Scientist: The target is the Trk system potassium uptake protein TrkA from the Terrabacteria group.

Target sequence: MKKTIGVIGLGRFGLELIKSLEQSNIDLIAIDKDIDAVRQAGEYINNVVCCDITNEKELKETGISNADHVIIAIGQDKMENLSHVILTIMRLKQLGVKEITARADKDDYAQVFKMVGVNNVVYPLSIAAERVANKIVGNVADYFNIKNDFDVYEIEISETFETVSLIDLNLRNKYKVNILLIQRNNQMITPTSTDYLMANDHIFVFGRKKELPKMVNFFSNKI

Starting minibinder: NEAKRQAKKTAFFILKVQFKHFGPEYADDIIKDVREVGKFMGLTKEETQKVIDDFLEEYYKEHN

Predicted complex (target, then binder):
């Protein structure tokens, strides 16, 4: 059976989440109180409901209780929205929703959500800011998550970088990371220990999220 | 009873977080929400009110 996923809150994060989720083989229910947000989301999915989530009867009538997983994507810059998230978590749990994920814009908000019973928390603003910062101050051209604690970084090597062998570079022992691929002159190299790292290379490096930034500082150039 | 202790701790922390980020001008709205949260968690009206009173006493003692 296809999973049913609910999304509550169709601001910028919620809408982007819907766009990403619609590409999967799942059923979606999207909810917002703002009719313009509902109409905009309706361009991507069919089951979009205009609902005041503070009204318990209206929330029940959306069918959201049938979802296997509900994501609350509401931003928390207004007091009323933070309160709405808190109460919605509790209402969804009372309705029997087994898996609830809430957007948290601050750490103490996340702590509150966990205390009232949320299963998972995501930090979309912090994640986006960290990604932008890494691109600005490190030579990180791109990255993508492999598993929760592991990433692959694409790093652009400085034009002033002195050629060094991968053996001498020794990133695995120094930073607990592995170079997966080297891109040089539009060719992809599957590196061996006898290969070199040269100026202007792009490297794709696998490692833990906490280790990769340490390695990036090693390759730092003046911005 | 342990559930009630946790509920009171949760309600107090919610007050602390909301007052920290939005301030006392939202006090009436914050308190209204905390009463509903307290009810959900199984606190009596009197138990919830005591948490609110204790928080407000602490808050205004620290914030002239």
């Amino acid at each position: 059976m296809k999973k049913t996923i609910g999304v509550i809150g169709l601001g910028r994060f919620g809408l982007e989440l819907i766009k990403s989720l619609e590409q999967s083989n799942i059923d979606l229910i999207a909810i917002d109180k703002d009719i313009d947000a509902v109409r905009q989301a309706g361009e991507y999915i069919n089951n979009v409901v205009c609902c005041d989530i503070t009204n318990e009867k209206e929330l029940k009538e959306t069918g959201i209780s049938n979802a296997d997983h509900v994501i609350i994507a509401i931003g928390q810059d207004k007091m009323e929205n933070l309160s709405h998230v808190i109460l919605t978590i509790m209402r969804l749990k009372q309705l029997g929703v087994k898996e609830i994920t809430a957007r948290a814009d601050k750490d103490d908000y996340a702590q509150v959500f966990k205390m009232v019973g949320v299963n998972n928390v995501v930090y979309p603003l912090s994640i986006a800011a960290e990604r932008v910062a890494n691109k600005i101050v490190g030579n990180v051209a791109d990255y993508f998550n492999i598993k929760n604690d592991f990433d692959v970084y694409e790093i652009e090597i400085s034009e002033t970088f002195e050629t060094v062998s991968l053996i001498d570079l020794n990133l695995r022992n120094k930073y607990k990371v592995n170079i997966l691929l080297i891109q040089r002159n539009n060719q992809m190299i599957t590196p061996t220990s006898t290969d070199y790292l040269m100026a202007n290379d792009h490297i794709f490096v696998f490692g833990r999220k906490k280790e990769l930034p340490k390695m990036v500082n090693f390759f730092s150039n003046k911005i | 009873n342990e559930a009630k202790r946790q509920a009171k701790k949760t309600a107090f922390f919610i007050l602390k977080v909301q007052f920290k980020h939005f301030g006392p001008e939202y006090a009436d709205d914050i308190i209204k929400d905390v009463r509903e949260v307290g009810k959900f968690m199984g606190l009596t009206k009197e138990e919830t009110q005591k948490v609110i009173d204790d928080f407000l006493e602490e808050y205004y003692k620290e914030h002239n």

Colleague: All structures and outcomes here are computed predictions, not measurements.

Scientist: The first mutant combines F22M and F40L. In the binder, Phe22 packs against the target's Asp77, Lys78, Met79 and Leu82, and Phe40 against Met90, Arg91 and Gln94. Is the pair bad news for binding?

Colleague: Yes, predicted binding suffers, so the parent sequence stays. Met22 keeps only Met79, Leu40 keeps only Met90, and the binder's Ile30 loses Met79. Replacing two broad rings probably leaves less surface covered, though neither edit can be blamed individually.

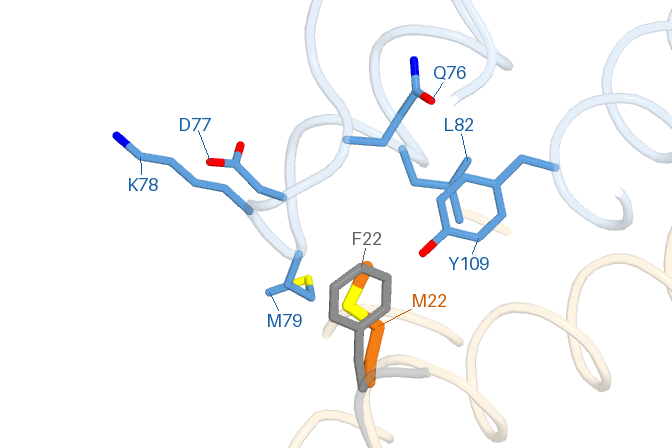
F22M near the target's Asp77, Lys78, Met79 and Leu82, with the old side chain gray, the new one orange and target residues blue. In every panel, a dashed line is a polar contact in that particular model; only those that persist from model to model count as bonds in the text.

Scientist: The binder's Ile30, in helix 2, rests on the target's Met79. Does I30F tighten or loosen the modelled complex?

Colleague: It tightens it, and I30F joins the parent sequence. Phe30 has the same partner, but its ring probably covers more of that flexible methionine. Sulfur and aromatic rings often pack well together.

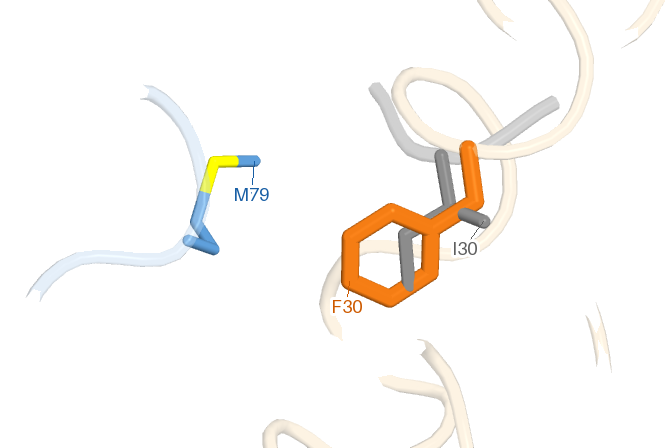
I30F beside the target's Met79.

Scientist: The binder's Lys20 forms a salt bridge with the target's Asp108, and Val37 contacts Met90. Are K20R and V37L together a neutral change?

Colleague: No, they're predicted to be detrimental, and both are dropped. Arg20 keeps the bridge, while Leu37 trades Met90 for Ile86 and Leu87. Leucine's longer shape may fit less well, but arginine could also contribute.

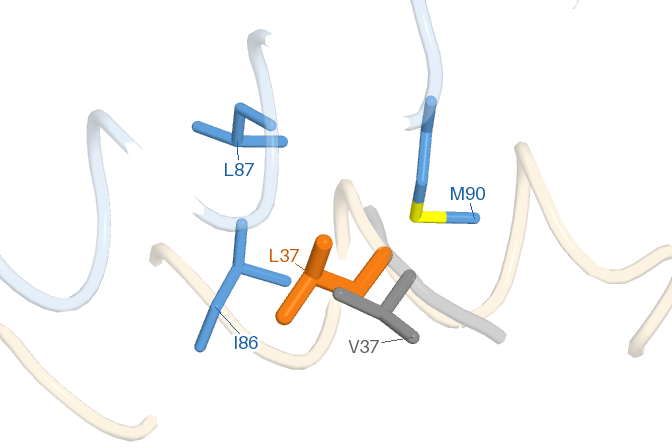
V37L among the target's Ile86, Leu87 and Met90.

Scientist: The binder's Glu36 packs on the target's Leu87 and pairs with Arg91. Does E36R improve complementarity?

Colleague: No, predicted binding worsens, so Glu36 stays. Arg36 still touches Leu87, but the salt bridge is gone, and a positive charge near Arg91 is probably unwelcome. Elsewhere, the binder's Val37 gains Leu87, while Gln18 loses its hydrogen bond to Ser83 and Phe22 loses Leu82.

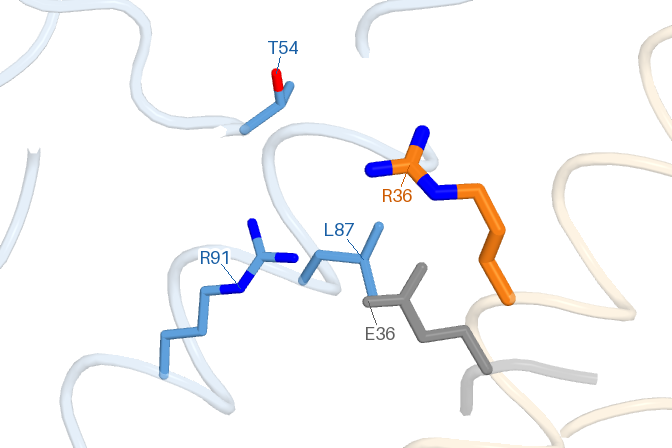
E36R near the target's Leu87 and Arg91.

Scientist: Now Q18F with F40L. The binder's Gln18, in helix 1, hydrogen-bonds to the target's Ser83, and Phe40 lies against Met90, Arg91 and Gln94. Is this mutant a poorer binder than the parent sequence?

Colleague: No, it's predicted to be a better one, and both edits carry forward. Phe18 gives up the hydrogen bond and packs on Leu82, Ser83 and Ile86, while Leu40 again touches only Met90. Covering that largely hydrophobic patch is a plausible source of the gain, but neither edit appears alone, so the credit belongs to the pair.

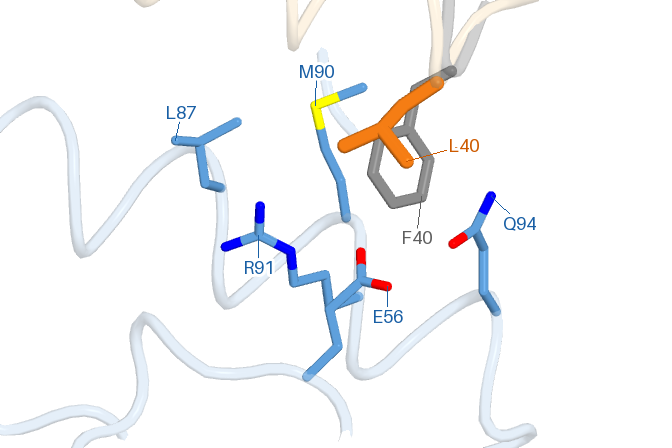
F40L near the target's Met90, Arg91 and Gln94.

Scientist: The binder's Phe13 packs on the target's Gln111, Val112 and Met115, while His63, in helix 3, has no lasting target contact. Is F13Y with H63N bad news?

Colleague: No, the predicted news is neutral, and neither is kept. Tyr13 has the same partners, presumably because the ring does the packing, and Asn63 also stays off the target.

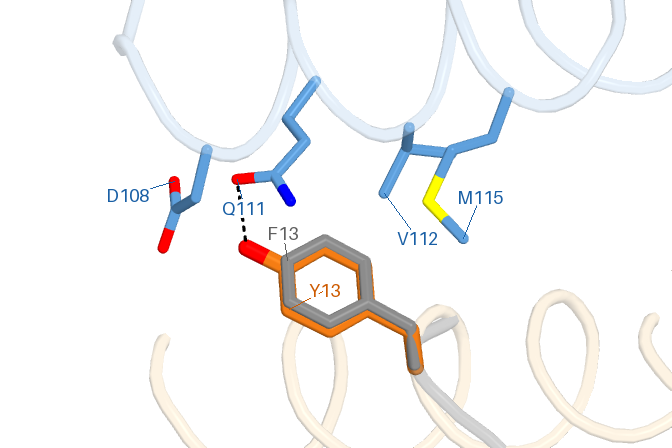
F13Y beside the target's Gln111, Val112 and Met115.

Scientist: The binder's Phe18 covers the target's Leu82, Ser83 and Ile86, and Val37 now touches Leu87 and Met90. Does F18Y with V37I tighten or loosen the modelled complex?

Colleague: Neither, it's about the same, so the parent sequence stands. Tyr18 shifts to Met79 and Leu82, while Ile37 adds Ile86 to valine's partners. The binder's Asp29 and Phe30 both lose Met79. Gains and losses may cancel. Unlike leucine, isoleucine keeps both valine's branching near the backbone and the Met90 contact, which may explain why it's tolerated here.

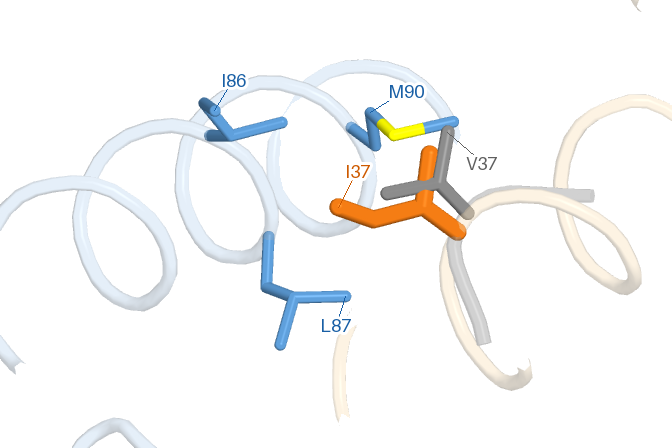
V37I among the target's Ile86, Leu87 and Met90.

Scientist: Take F13Y alone, where the binder's ring meets the target's Gln111, Val112 and Met115. Is that neutral for binding?

Colleague: Yes, neutral in the prediction, and Phe13 stays. Tyrosine makes the same contacts, so its hydroxyl seems to bring neither a useful bond nor a clash.

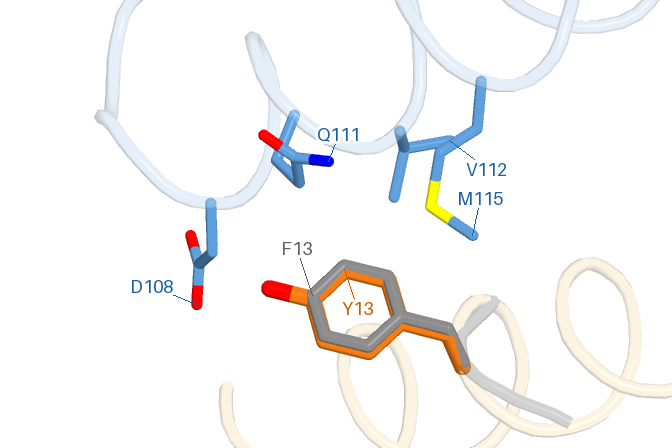
F13Y against the target's Gln111, Val112 and Met115.

Scientist: Suppose F13Y, at that same patch, comes with P24A. The binder's Pro24 sits in a loop without consistently touching the target. Does complementarity improve?

Colleague: No, predicted binding is essentially unchanged, and neither edit is adopted. Tyr13 packs as before, and Ala24 gains no partner. The loop apparently tolerates losing proline's rigidity.

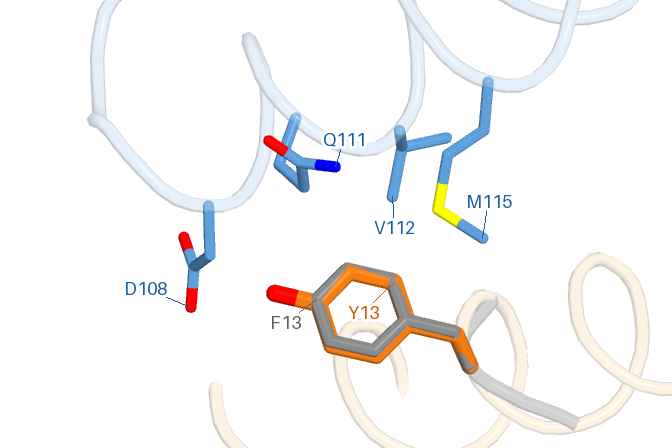
F13Y, from the mutant with P24A, near the target's Gln111, Val112 and Met115.

Scientist: In the current parent sequence, the loop residue Tyr26 has no regular contact with the target. Is the Y26H mutant a poorer binder?

Colleague: No, it's predicted to be equivalent, so Tyr26 remains. His26 reaches the target's Met79, but the binder's Asp29 loses it, possibly an even exchange.

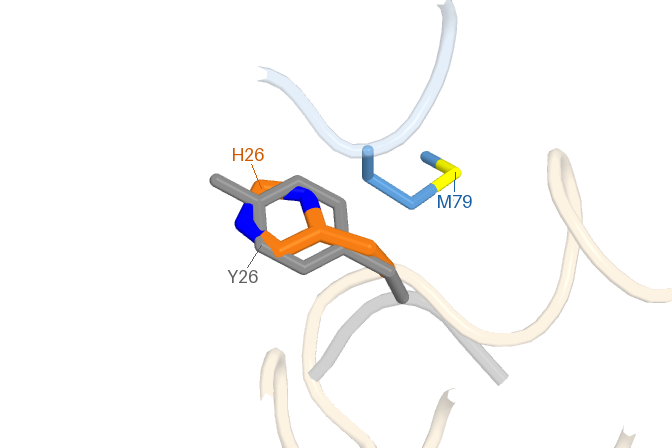
Y26H near the target's Met79.

Scientist: What about F13Y with D29N? The binder's Phe13 lies on the target's Gln111, Val112 and Met115, and Asp29 on Met79. Bad news for binding?

Colleague: No, the model shows little difference, and the parent sequence is retained. Both new residues keep the old partners. Asparagine is nearly aspartate's shape, and packing against methionine probably doesn't need the charge.

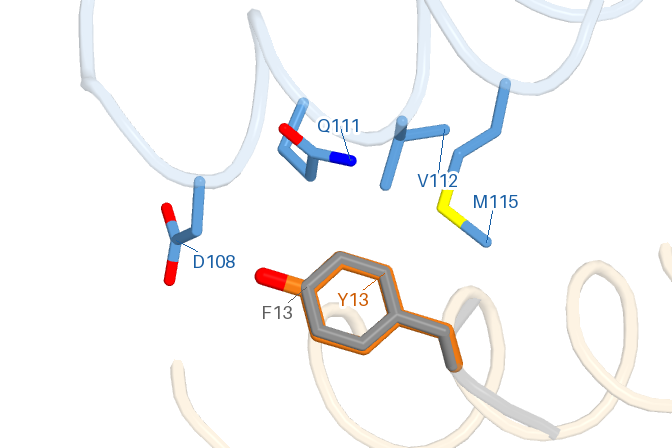
F13Y, from the mutant with D29N, near the target's Gln111, Val112 and Met115.

Scientist: The binder's Met41, in helix 2, touches the target's Met90. Does M41L tighten or loosen the modelled complex?

Colleague: Neither, so Met41 stays. Leu41 also packs on Met90, suggesting that either medium-sized hydrophobic side chain will serve.

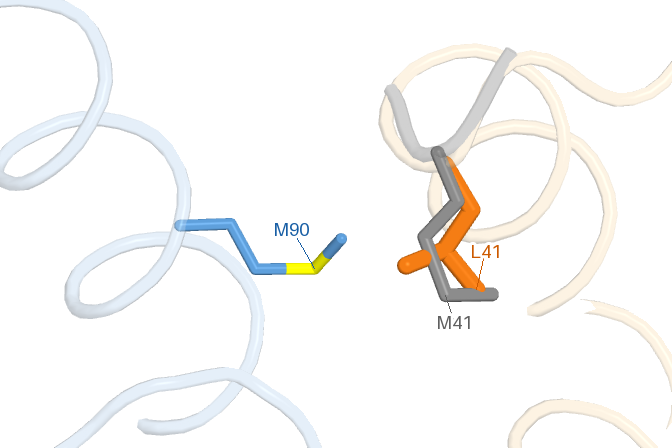
M41L beside the target's Met90.

Scientist: The binder's Lys9, in helix 1, only grazes the target's Met115. Is K9N a neutral change?

Colleague: Yes, it's computed to be neutral and isn't taken up. Asn9 is just as marginal a neighbor of Met115, so length and charge probably matter little here.

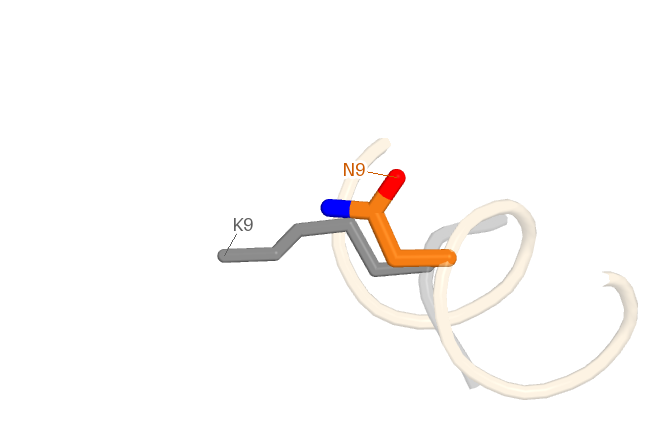
K9N, with no target residue close enough to be drawn.

Scientist: Consider F13Y with K32R. The binder's Phe13 meets the target's Gln111, Val112 and Met115, while Lys32, in helix 2, has no stable partner on the target. Is the fit improved?

Colleague: No, predicted binding holds steady, and both edits are set aside. Tyr13 repeats its contacts, and Arg32 keeps the positive charge without engaging the target.

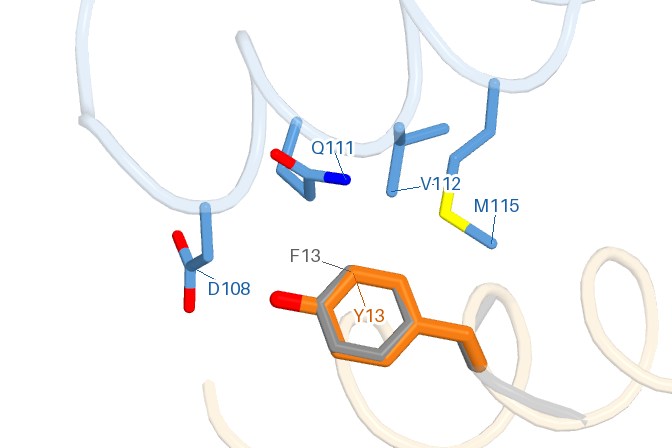
F13Y, from the mutant with K32R, near the target's Gln111, Val112 and Met115.

Scientist: Now V17H with E36L. The binder's Val17, in helix 1, packs among the target's Asp108, Tyr109 and Val112. Glu36 touches Leu87 and bridges to Arg91, though it's also near the like-charged Glu56. Is this mutant a poorer binder?

Colleague: Yes, it's predicted to be far poorer, and it's discarded. The model can't place it on the target reliably, so there are no contacts to interpret. Histidine may be too bulky and polar for valine's site, and leucine can't form the salt bridge, but their shares of the loss are unknown.

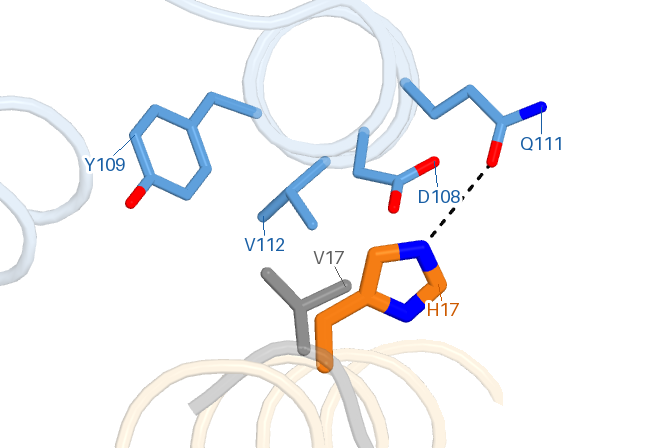
V17H with the target's Asp108, Tyr109 and Val112.

Scientist: And V17L alone, where the binder's valine meets the target's Asp108, Tyr109 and Val112? Is that bad news?

Colleague: Yes, predicted binding suffers, and Val17 stays. Leu17 has the same partners, so the contacts alone don't explain the loss. A site too snug for anything larger would account for it, and would fit the histidine mutant too.

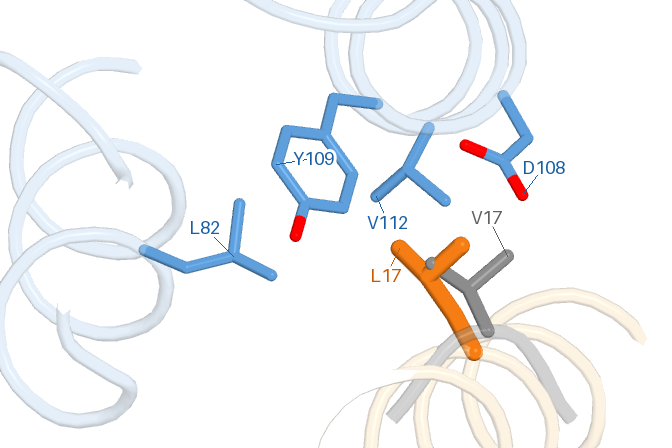
V17L among the target's Leu82, Asp108, Tyr109 and Val112.

Scientist: Which design comes out best overall?

Colleague: The one carrying Q18F, I30F and F40L. It's predicted to bind far better than the start, with a confidently modelled interface.

Its sequence: NEAKRQAKKTAFFILKVFFKHFGPEYADDFIKDVREVGKLMGLTKEETQKVIDDFLEEYYKEHN

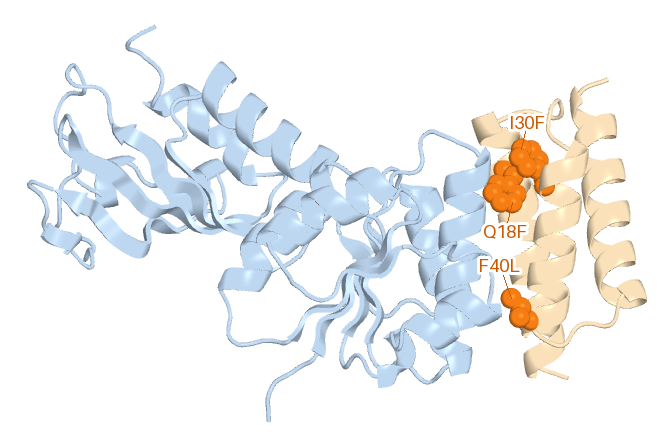
The whole final complex, with the target pale blue, the binder pale orange and the side chains that differ from the start as orange spheres.

Scientist: So what does this target want from a binder?

Colleague: The predictions favor two helices of mostly hydrophobic contacts, supported by salt bridges. On binder helix 1, they favor a compact valine at 17 and an aromatic ring at 13, either phenylalanine or tyrosine, around the target's Val112. Phe18 covers Leu82 and Ile86, and Phe22 lies over Asp77, Lys78 and Met79. The binder's Lys20 and His21 supply a salt bridge and a hydrogen bond to Asp108. Thr10 and Ile14 add packing, though they, like His21, are never varied.

On binder helix 2, the predictions favor phenylalanine at 30 against the target's Met79 and glutamate at 36 opposite Arg91, with Asp33, also unvaried, hydrogen-bonding to Ser83. Hydrophobic side chains at 37, 40 and 41 gather around Met90. Binder positions 9, 24, 26, 29, 32 and 63 tolerate the edits tried.

The predictions argue against enlarging the binder's Val17 or reversing the charge at 36. F22M and V37L also warrant caution, though each appears only alongside another edit.